# Mutating an antibody Fv against gas vesicle protein F

Gas vesicle protein F (GvpF) comes from the salt-loving archaeon Haloferax mediterranei. The site modelled here spanned strands, loops and parts of helices, mixing hydrophobic and charged side chains.

Target sequence: MSDNLYTYGVIEQEDIELEIDGVAGAERVYTVDYRTLSAVVSDIDTTDPERTDEDVQVHNTVLQHVLEYDGGRTVVPMSFGMAFKNGRTLKGVMRGARRALRSALNDIEGTVELGVKIITSSEGGVSHDAIRADIGDRLSELSINETENDLFSDRLVVNKSYLVARDRRDDFDAAIDTIEEEYGDELTVQYTGPWAPYNFVDIHIGADQQRGR

Starting Fv: VH: EVQLVESGGGLVKPGGSLRLSCAASGFTFSSYAMSWVRQTPEKRLEWVATISSGGSYTYFPDSVQGRFTISRDNAKNSLYLQMNSLRAEDTAVYYCARQTYYDFWSGYRAFDIWGQGTTVTVSS VL: DIVMTQTPLSLSVTPGQPASISCKSSQRLYHNYGENYLYWYLQKPGQSPQLLIYYVSKRFSGVPDRFSGSGSGTDFTLKISRVEAEDVGVYYCMQGTHRPYTFGGGTKVEIK

Backbone model:
Amino acid sequence: MSDNLYTYGVIEQEDIELEIDGVAGAERVYTVDYRTLSAVVSDIDTTDPERTDEDVQVHNTVLQHVLEYDGGRTVVPMSFGMAFKNGRTLKGVMRGARRALRSALNDIEGTVELGVKIITSSEGGVSHDAIRADIGDRLSELSINETENDLFSDRLVVNKSYLVARDRRDDFDAAIDTIEEEYGDELTVQYTGPWAPYNFVDIHIGADQQRGR
Amino acid sequence: EVQLVESGGGLVKPGGSLRLSCAASGFTFSSYAMSWVRQTPEKRLEWVATISSGGSYTYFPDSVQGRFTISRDNAKNSLYLQMNSLRAEDTAVYYCARQTYYDFWSGYRAFDIWGQGTTVTVSS
Amino acid sequence: DIVMTQTPLSLSVTPGQPASISCKSSQRLYHNYGENYLYWYLQKPGQSPQLLIYYVSKRFSGVPDRFSGSGSGTDFTLKISRVEAEDVGVYYCMQGTHRPYTFGGGTKVEIK
Repeated sequence: MSDNLYTYGVIEQEDIELEIDGVAGAERVYTVDYRTLSAVVSDIDTTDPERTDEDVQVHNTVLQHVLEYDGGRTVVPMSFGMAFKNGRTLKGVMRGARRALRSALNDIEGTVELGVKIITSSEGGVSHDAIRADIGDRLSELSINETENDLFSDRLVVNKSYLVARDRRDDFDAAIDTIEEEYGDELTVQYTGPWAPYNFVDIHIGADQQRGR
Repeated sequence: EVQLVESGGGLVKPGGSLRLSCAASGFTFSSYAMSWVRQTPEKRLEWVATISSGGSYTYFPDSVQGRFTISRDNAKNSLYLQMNSLRAEDTAVYYCARQTYYDFWSGYRAFDIWGQGTTVTVSS
Repeated sequence: DIVMTQTPLSLSVTPGQPASISCKSSQRLYHNYGENYLYWYLQKPGQSPQLLIYYVSKRFSGVPDRFSGSGSGTDFTLKISRVEAEDVGVYYCMQGTHRPYTFGGGTKVEIK
């Protein structure tokens, strides 16, 4: 009924149509082209979708699926809630952001983001520095870039995002497995991804366009 | 019941030092990261320091890095801010704040409990 | 440092009328795939700041339904659907994703 489009992210121009769960109960995810770019979208009944934990998860699941679908591709992710009243409005936003979107696609070409959080079972401070150094050296060698997040608990010894080339993913996965084996019950690892590289792109679009609705 | 009470503020000359204290009660102090946030005379809020729940990790903005030290004594439910080499721009009301990150994996970073503040004035 | 810009600097509102406060960040706030560490605080006259909204839109415990937060990317909004006398004070946004954690300059809300 409505022409509204919810946007998940932007890829190199490609025709994609997937019958998967989307934000706000959408059952289809597809692409809208603008020149050499495609926006990954679903139909939606509003331009101001409610932000719920469930739909935040759906948004990320759609992006992850597109990232990996049919051999995978480079995906510039959008923040939750980017909805436009029609395809013409969406294409206008893409036109205004074309240079930034192209630059972001180039910067993250052939990469994924992997998240690593590690909690120790020990509360002693001495071994934490050694564990951090060991794990940091091993994972940084396998990545293109990394970002650190704050450590709010003394048991949380690693809280990082890694930018990893797709052809190094298996090596990175194996490194995580080896770390888990070597440390056993001394560590609990949360390993997440692959994700579109949210922490490695700097895109400011959509907010100004949404105010015009 | 949940309370944070700051003390140790006062008047100090530029280049001087002060030590602020924060007494916590009504919650399990050792389960929370703690922060200091200050409010300038112009009413701007500025984050000053954070310390992890066990005290092993500390974080500061560049404006106070190297001059301020944050510490805690979990046995005494107490948080401290040692301020050295004080400057006029350090004049503010200093709040002790509890920083929520109760879920290790998702991590809140909000300041959900604030003390009433203690005033530091740095003046010749 | 991420600069958080609030507009307007002050509001004078007739009781029962809506109010809207804008907060813009100088760069996209990092998020855990849909999470923005963007918060709103209210400092009532003579009091310490208190948490109102966390994660852009979630109301903290005890916060009335007339408060709502929204936004994404760099542009965030706090709305009060019907301002009451107890809502008077200074409202601050804050980002908690990137050190240093930074606050907006504040928006003073007064009753006409």

All structures and binding outcomes described here were computed, and none was measured. Numbering runs sequentially along each chain rather than following an antibody scheme. Antibody residues are marked heavy or light; the others belong to the target.

## Candidate 1: light E35W + S57E + R99N

One mutation went into each light-chain CDR. The starting Fv could not be placed reliably on the target, so the old residues' contacts were unknown. With these mutations, the modelled complex seemed more loosely bound. Its placement was also uncertain, leaving no structural explanation, and the start remained the running best.

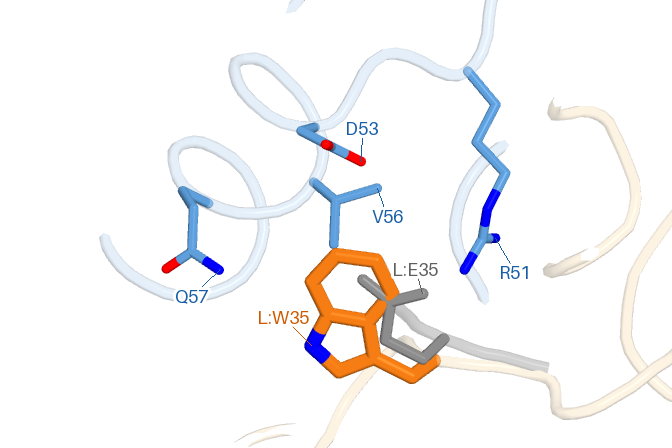
Light E35W is shown with the old side chain in gray, the new one in orange, and target Arg51, Asp53, Val56 and Gln57 in blue. Only one of the repeated predictions is pictured each time, with dashes for its possible hydrogen bonds; the text counts only contacts that most of the models share.

## Candidate 2: heavy Q99H, light N36D

Heavy Gln99 in CDR-H3 and light Asn36 in CDR-L1 likewise had no assignable contacts. Predicted binding moved sharply upward, making this the running best.

The Fv now had a defined placement, with heavy His99 against Phe152 and light Asp36 in a salt bridge with Arg51. Ring packing and charge pairing were both plausible contributors, but neither was tested alone.

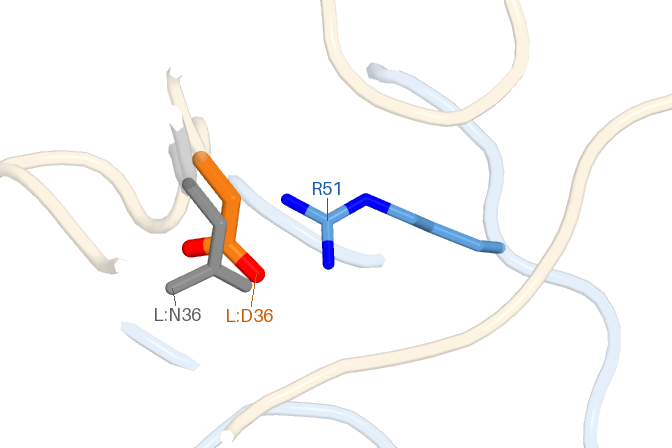
Light N36D is shown with target Arg51.

## Candidate 3: heavy S56N + Y57F + F104V, light Y33L + Y101W

Heavy Ser56 and Tyr57 had hydrogen-bonded to Asp154 and the Leu156 backbone, respectively, and heavy Phe104 lay against Ile119, Ser153 and Arg155. Light Tyr33 met Asn60 and Trp195, and light Tyr101 bonded to Asp150. The mutations were expected to leave affinity about the same, and the running best stood.

Heavy Asn56 still held Asp154, but the bonds to Leu156, Asn60 and Asp150 disappeared. New contacts may have compensated, including light Trp101 against Phe152 and a salt bridge from heavy Arg109 to Asp150.

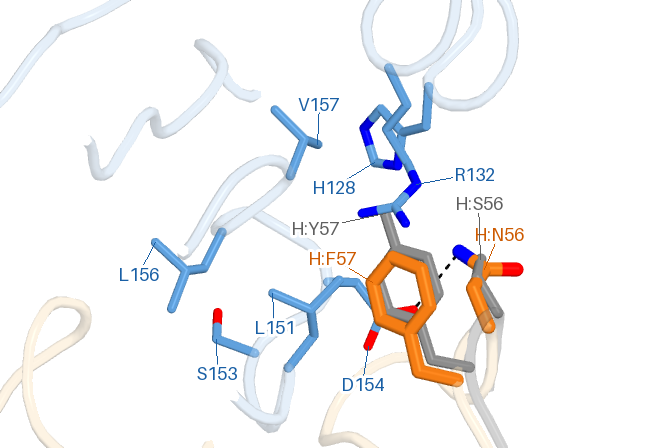
Heavy Y57F + S56N is shown with target residues including Leu151, Ser153, Asp154 and Leu156.

## Candidate 4: light D36N + Y39N

Light Asp36 had paired with Arg51, while light Tyr39 had no stable partner. The computed verdict was probable impairment, and the pair was dropped. Neutral light Asn36 only grazed Arg51, so the lost charge pairing was a possible cause, although light Y39N could have contributed.

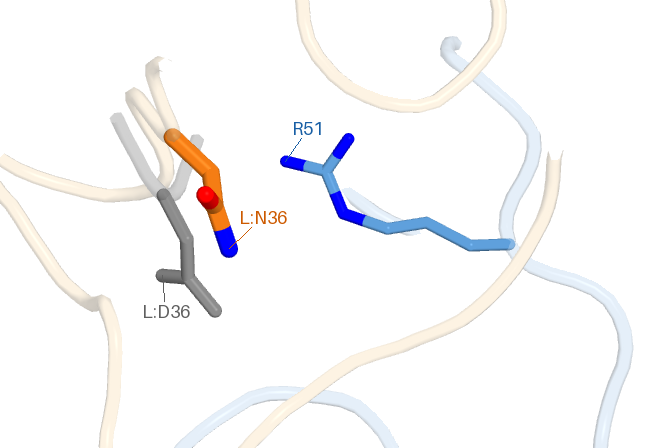
Light D36N is shown with target Arg51.

## Candidate 5: heavy G55K, light R28V + G34D + E35Y

The backbones of heavy Gly55 and light Gly34 had bonded to Asp154 and Arg51, respectively. Light Arg28 bonded to the Val201 and Ile203 backbones, and light Glu35 sat near the similarly charged Asp53. The modelled complex seemed slightly more loosely bound, so nothing was kept.

Heavy Lys55 preserved its backbone bond, and light Tyr35 rested against Asp53 without charge repulsion. However, light Val28 and Asp34 lost their predecessors' hydrogen bonds, which perhaps outweighed that relief.

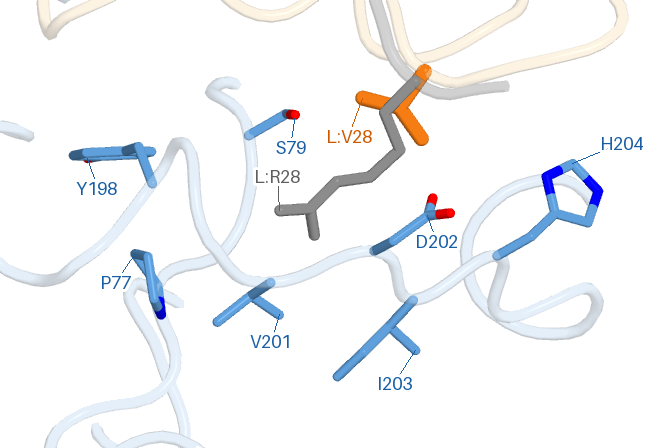
Light R28V is shown with target residues including Ser79, Val201 and Ile203.

## Candidate 6: heavy S31K + Y101T + G107D, light D36H + Y39N

Of the replaced residues, only light Asp36 had a steady contact, its bridge to Arg51. Predicted binding edged upward, and this became the running best.

Heavy Asp107 now leaned on Phe152 and light Tyr33 on Tyr198, while light His36 hardly reached Arg51 and heavy Tyr102 lost contacts. The new packing may have offset these losses; the salt bridge was evidently dispensable in this combination.

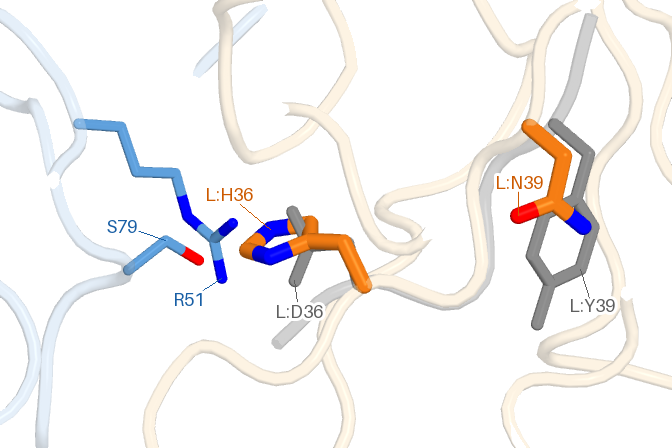
Light D36H + Y39N is shown with target Arg51 and Ser79.

## Candidate 7: heavy T101E + S106K, light H36N

Heavy Thr101 and Ser106 in CDR-H3 had no lasting contacts, and light His36 brushed Arg51. These mutations were expected to leave affinity essentially intact and were not carried forward.

Heavy Lys106 formed a salt bridge with Asp53, but neighbouring heavy Trp105 lost its hold on Lys117 and Ile119. The gain and loss may have cancelled.

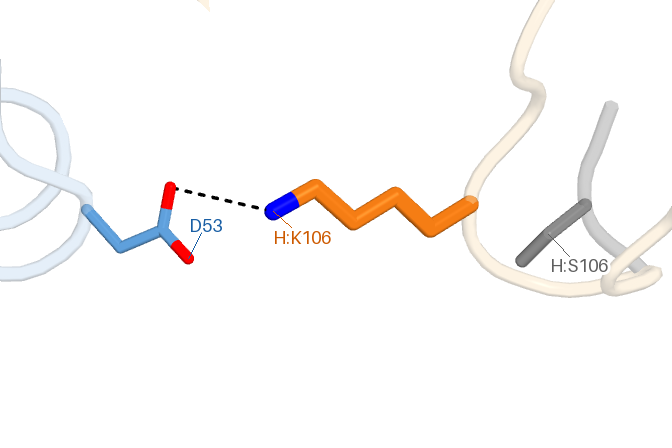
Heavy S106K is shown with target Asp53.

## Candidate 8: heavy R98K, light Y30W + H36N

Light Tyr30 had rested against Ser79 and Tyr198, light His36 skimmed Arg51, and heavy Arg98 had no steady target partner. The predicted verdict was no real change, leaving the running best in place.

The larger light Trp30 additionally reached His59 and Phe80, while heavy Tyr57 lost its bond to Leu156. Wider aromatic coverage apparently brought no net benefit here.

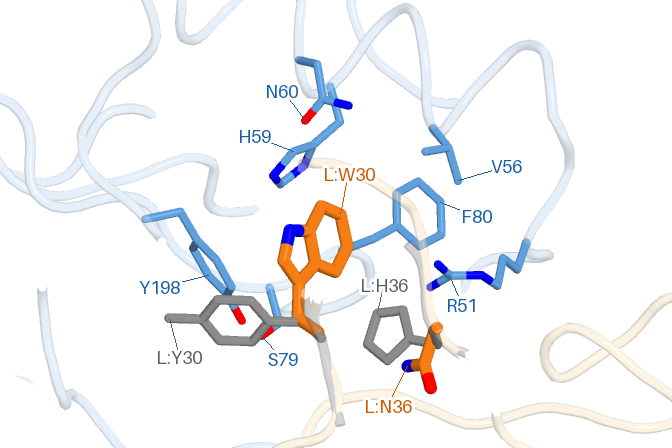
Light Y30W + H36N is shown with target residues including Arg51, His59, Ser79, Phe80 and Tyr198.

## Candidate 9: heavy G55K, light H31R + G34L + Y55E

Heavy Gly55 had bonded to Asp154, light His31 to Asn149, and light Gly34 to Arg51, which light Tyr55 just reached. The modelled complex seemed about as tightly bound, and the mutations were set aside.

Light Arg31 added a bond to the Glu148 backbone, and light Leu34 settled against Val56, Gln57 and Asn60. Hydrogen bonds to Arg51, Asn60 and Val201 were lost, suggesting an even trade.

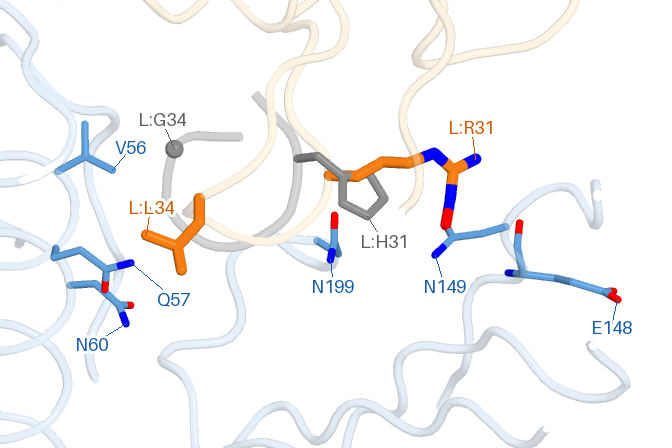
Light G34L + H31R is shown with target residues including Val56, Gln57, Asn60, Glu148 and Asn149.

## Candidate 10: heavy T50L + S53K + Y57R + F104W

In CDR-H2, heavy Thr50 and Ser53 had contacted Phe152, and heavy Tyr57 engaged Arg132 and the loop from Leu151 to Leu156. Heavy Phe104 met Ile119, Ser153 and Arg155. Predicted binding moved steeply downward, and the candidate was discarded.

The Fv could no longer be placed reliably. Extra bulk near Phe152, or positive charge near Arg132, might have disrupted the fit, but no single mutation could be blamed.

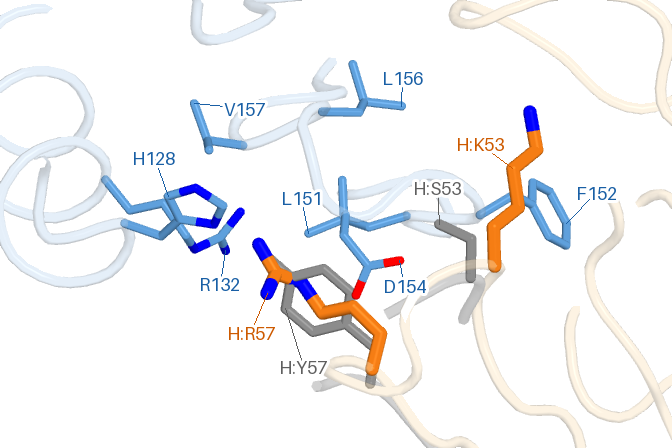
Heavy Y57R + S53K is shown with target residues including Arg132, Leu151, Phe152, Asp154 and Leu156.

## Candidate 11: heavy T101Y + Y108H + I113V, light H36N + F60A

Apart from light His36 grazing Arg51, none of the old residues consistently met the target. The mutations were expected to raise affinity, and this became the running best.

Heavy His108 joined the residues around Phe152, while heavy Ser53 gained a backbone bond to Asp154 and heavy Asp107 a bond to Asn159. A closer fit around that loop was a plausible reason, though the credit belonged to the whole set.

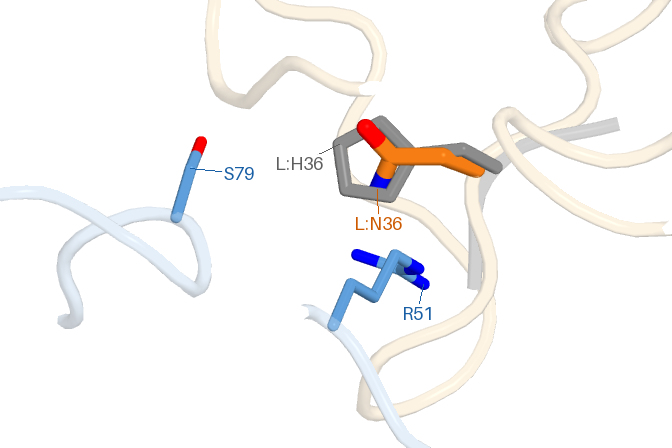
Light H36N is shown with target Arg51 and Ser79.

## Candidate 12: heavy T50Y, light A60F

Heavy Thr50 had lightly touched Phe152, and light Ala60 in CDR-L2 had no steady contact. The computed verdict was severe impairment, so the running best stayed.

No reliable placement remained. Since earlier well-placed designs had carried light Phe60, crowding by heavy Tyr50 was the likelier cause, consistent with the result for the candidate containing heavy Leu50.

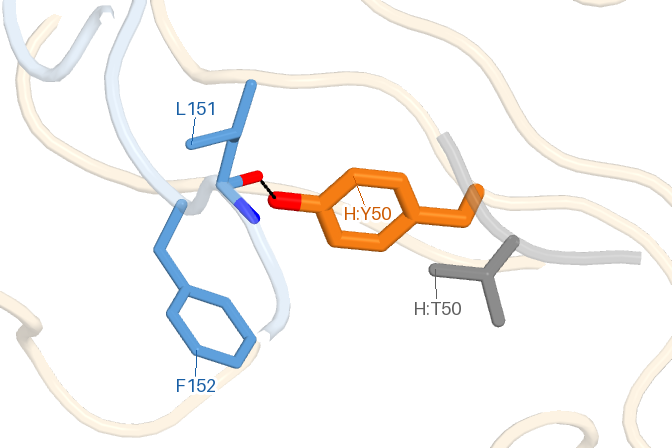
Heavy T50Y is shown with target Leu151 and Phe152.

## Candidate 13: heavy H108I

Heavy His108 in CDR-H3 had lain against Phe152. With this lone mutation, the modelled complex seemed more loosely bound, and histidine was retained.

Heavy Ile108 made no stable contact, and hydrogen bonds from heavy Ser53, Trp105 and Asp107 were lost. Tyrosine had also lacked steady contact here in the previous running best, so histidine's compact, polar ring probably fitted better than a branched chain or a larger ring.

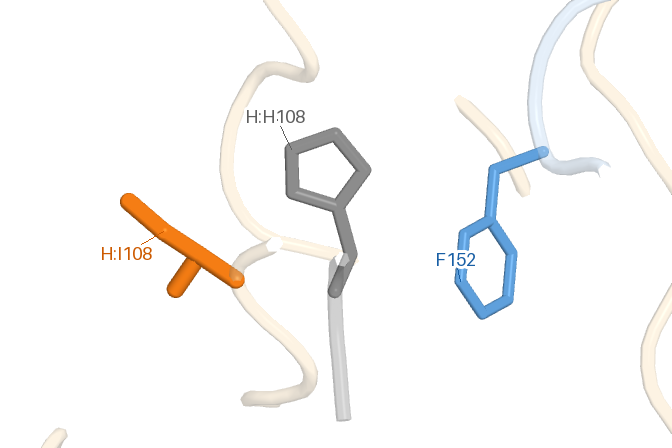
Heavy H108I is shown with target Phe152.

## Candidate 14: light N32Q + A60F

Light Asn32 had brushed Asn149 and Asn199, while light Ala60 lacked a target partner. Predicted binding moved in neither direction appreciably, and the pair was not kept.

The longer light Gln32 reached further, including to Glu113 and Lys117, but only faintly. Light Phe60 made no steady contact and appeared tolerated, strengthening the case against heavy Tyr50.

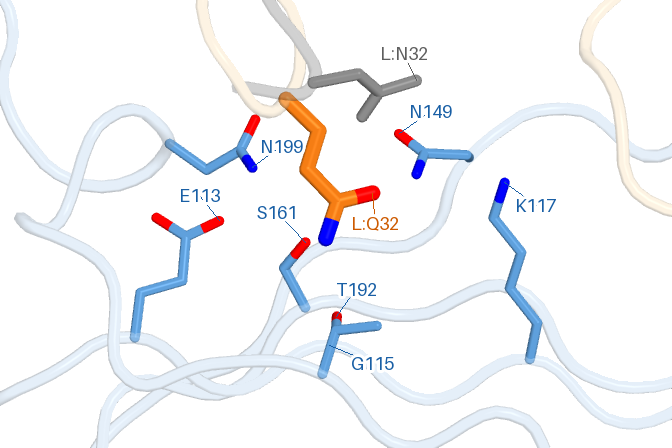
Light N32Q is shown with target residues including Glu113, Lys117, Asn149, Ser161 and Asn199.

## The resulting design

Candidate 11 was the overall best, predicted to bind far better than the start, with moderate confidence in its interface. It carried heavy S31K + Q99H + G107D + Y108H + I113V and light Y39N + F60A; heavy 101 and light 36 had returned to their starting residues.

Final Fv: VH: EVQLVESGGGLVKPGGSLRLSCAASGFTFSKYAMSWVRQTPEKRLEWVATISSGGSYTYFPDSVQGRFTISRDNAKNSLYLQMNSLRAEDTAVYYCARHTYYDFWSDHRAFDVWGQGTTVTVSS VL: DIVMTQTPLSLSVTPGQPASISCKSSQRLYHNYGENYLNWYLQKPGQSPQLLIYYVSKRASGVPDRFSGSGSGTDFTLKISRVEAEDVGVYYCMQGTHRPYTFGGGTKVEIK

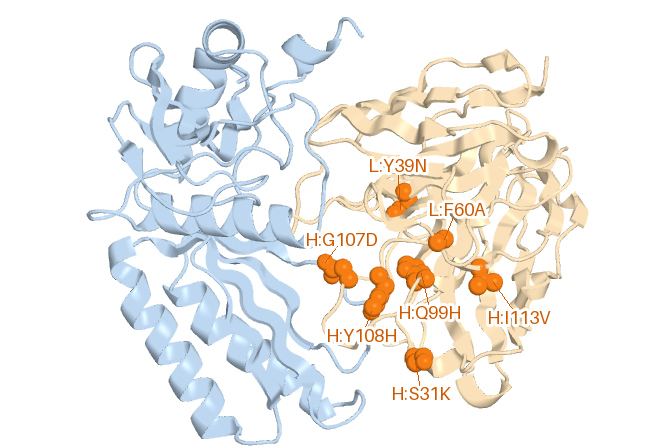
The final complex is shown with the target in pale blue, the Fv in pale orange, and side chains that differ from the start as orange spheres.

## What GvpF wants from a binder

The predictions favored surrounding Phe152 with heavy Ala33, Ser52, His99, Asp107, His108 and Arg109. Among these, only histidine at heavy 108 was supported by an isolated mutation. Alongside, serines and glycines at heavy 52 to 56 offered hydroxyl and backbone hydrogen bonds to Asp154.

Aromatic side chains extended the modelled interface: heavy Tyr57 at Leu151, heavy Phe104 and Trp105 around Ile119, light Tyr30 at Tyr198, and light Tyr33 at Trp195. Several were replaceable in combination without a net change. Positive charges suited the target's acids, with light Lys58 meeting Asp53 and light Arg99 meeting Asp150.

The predictions argued against isoleucine at heavy 108 and, less directly, against bulk at heavy 50 or large basic residues at heavy 53 and 57. They did not reliably reward added salt bridges or larger rings when existing hydrogen bonds and packing were lost in exchange.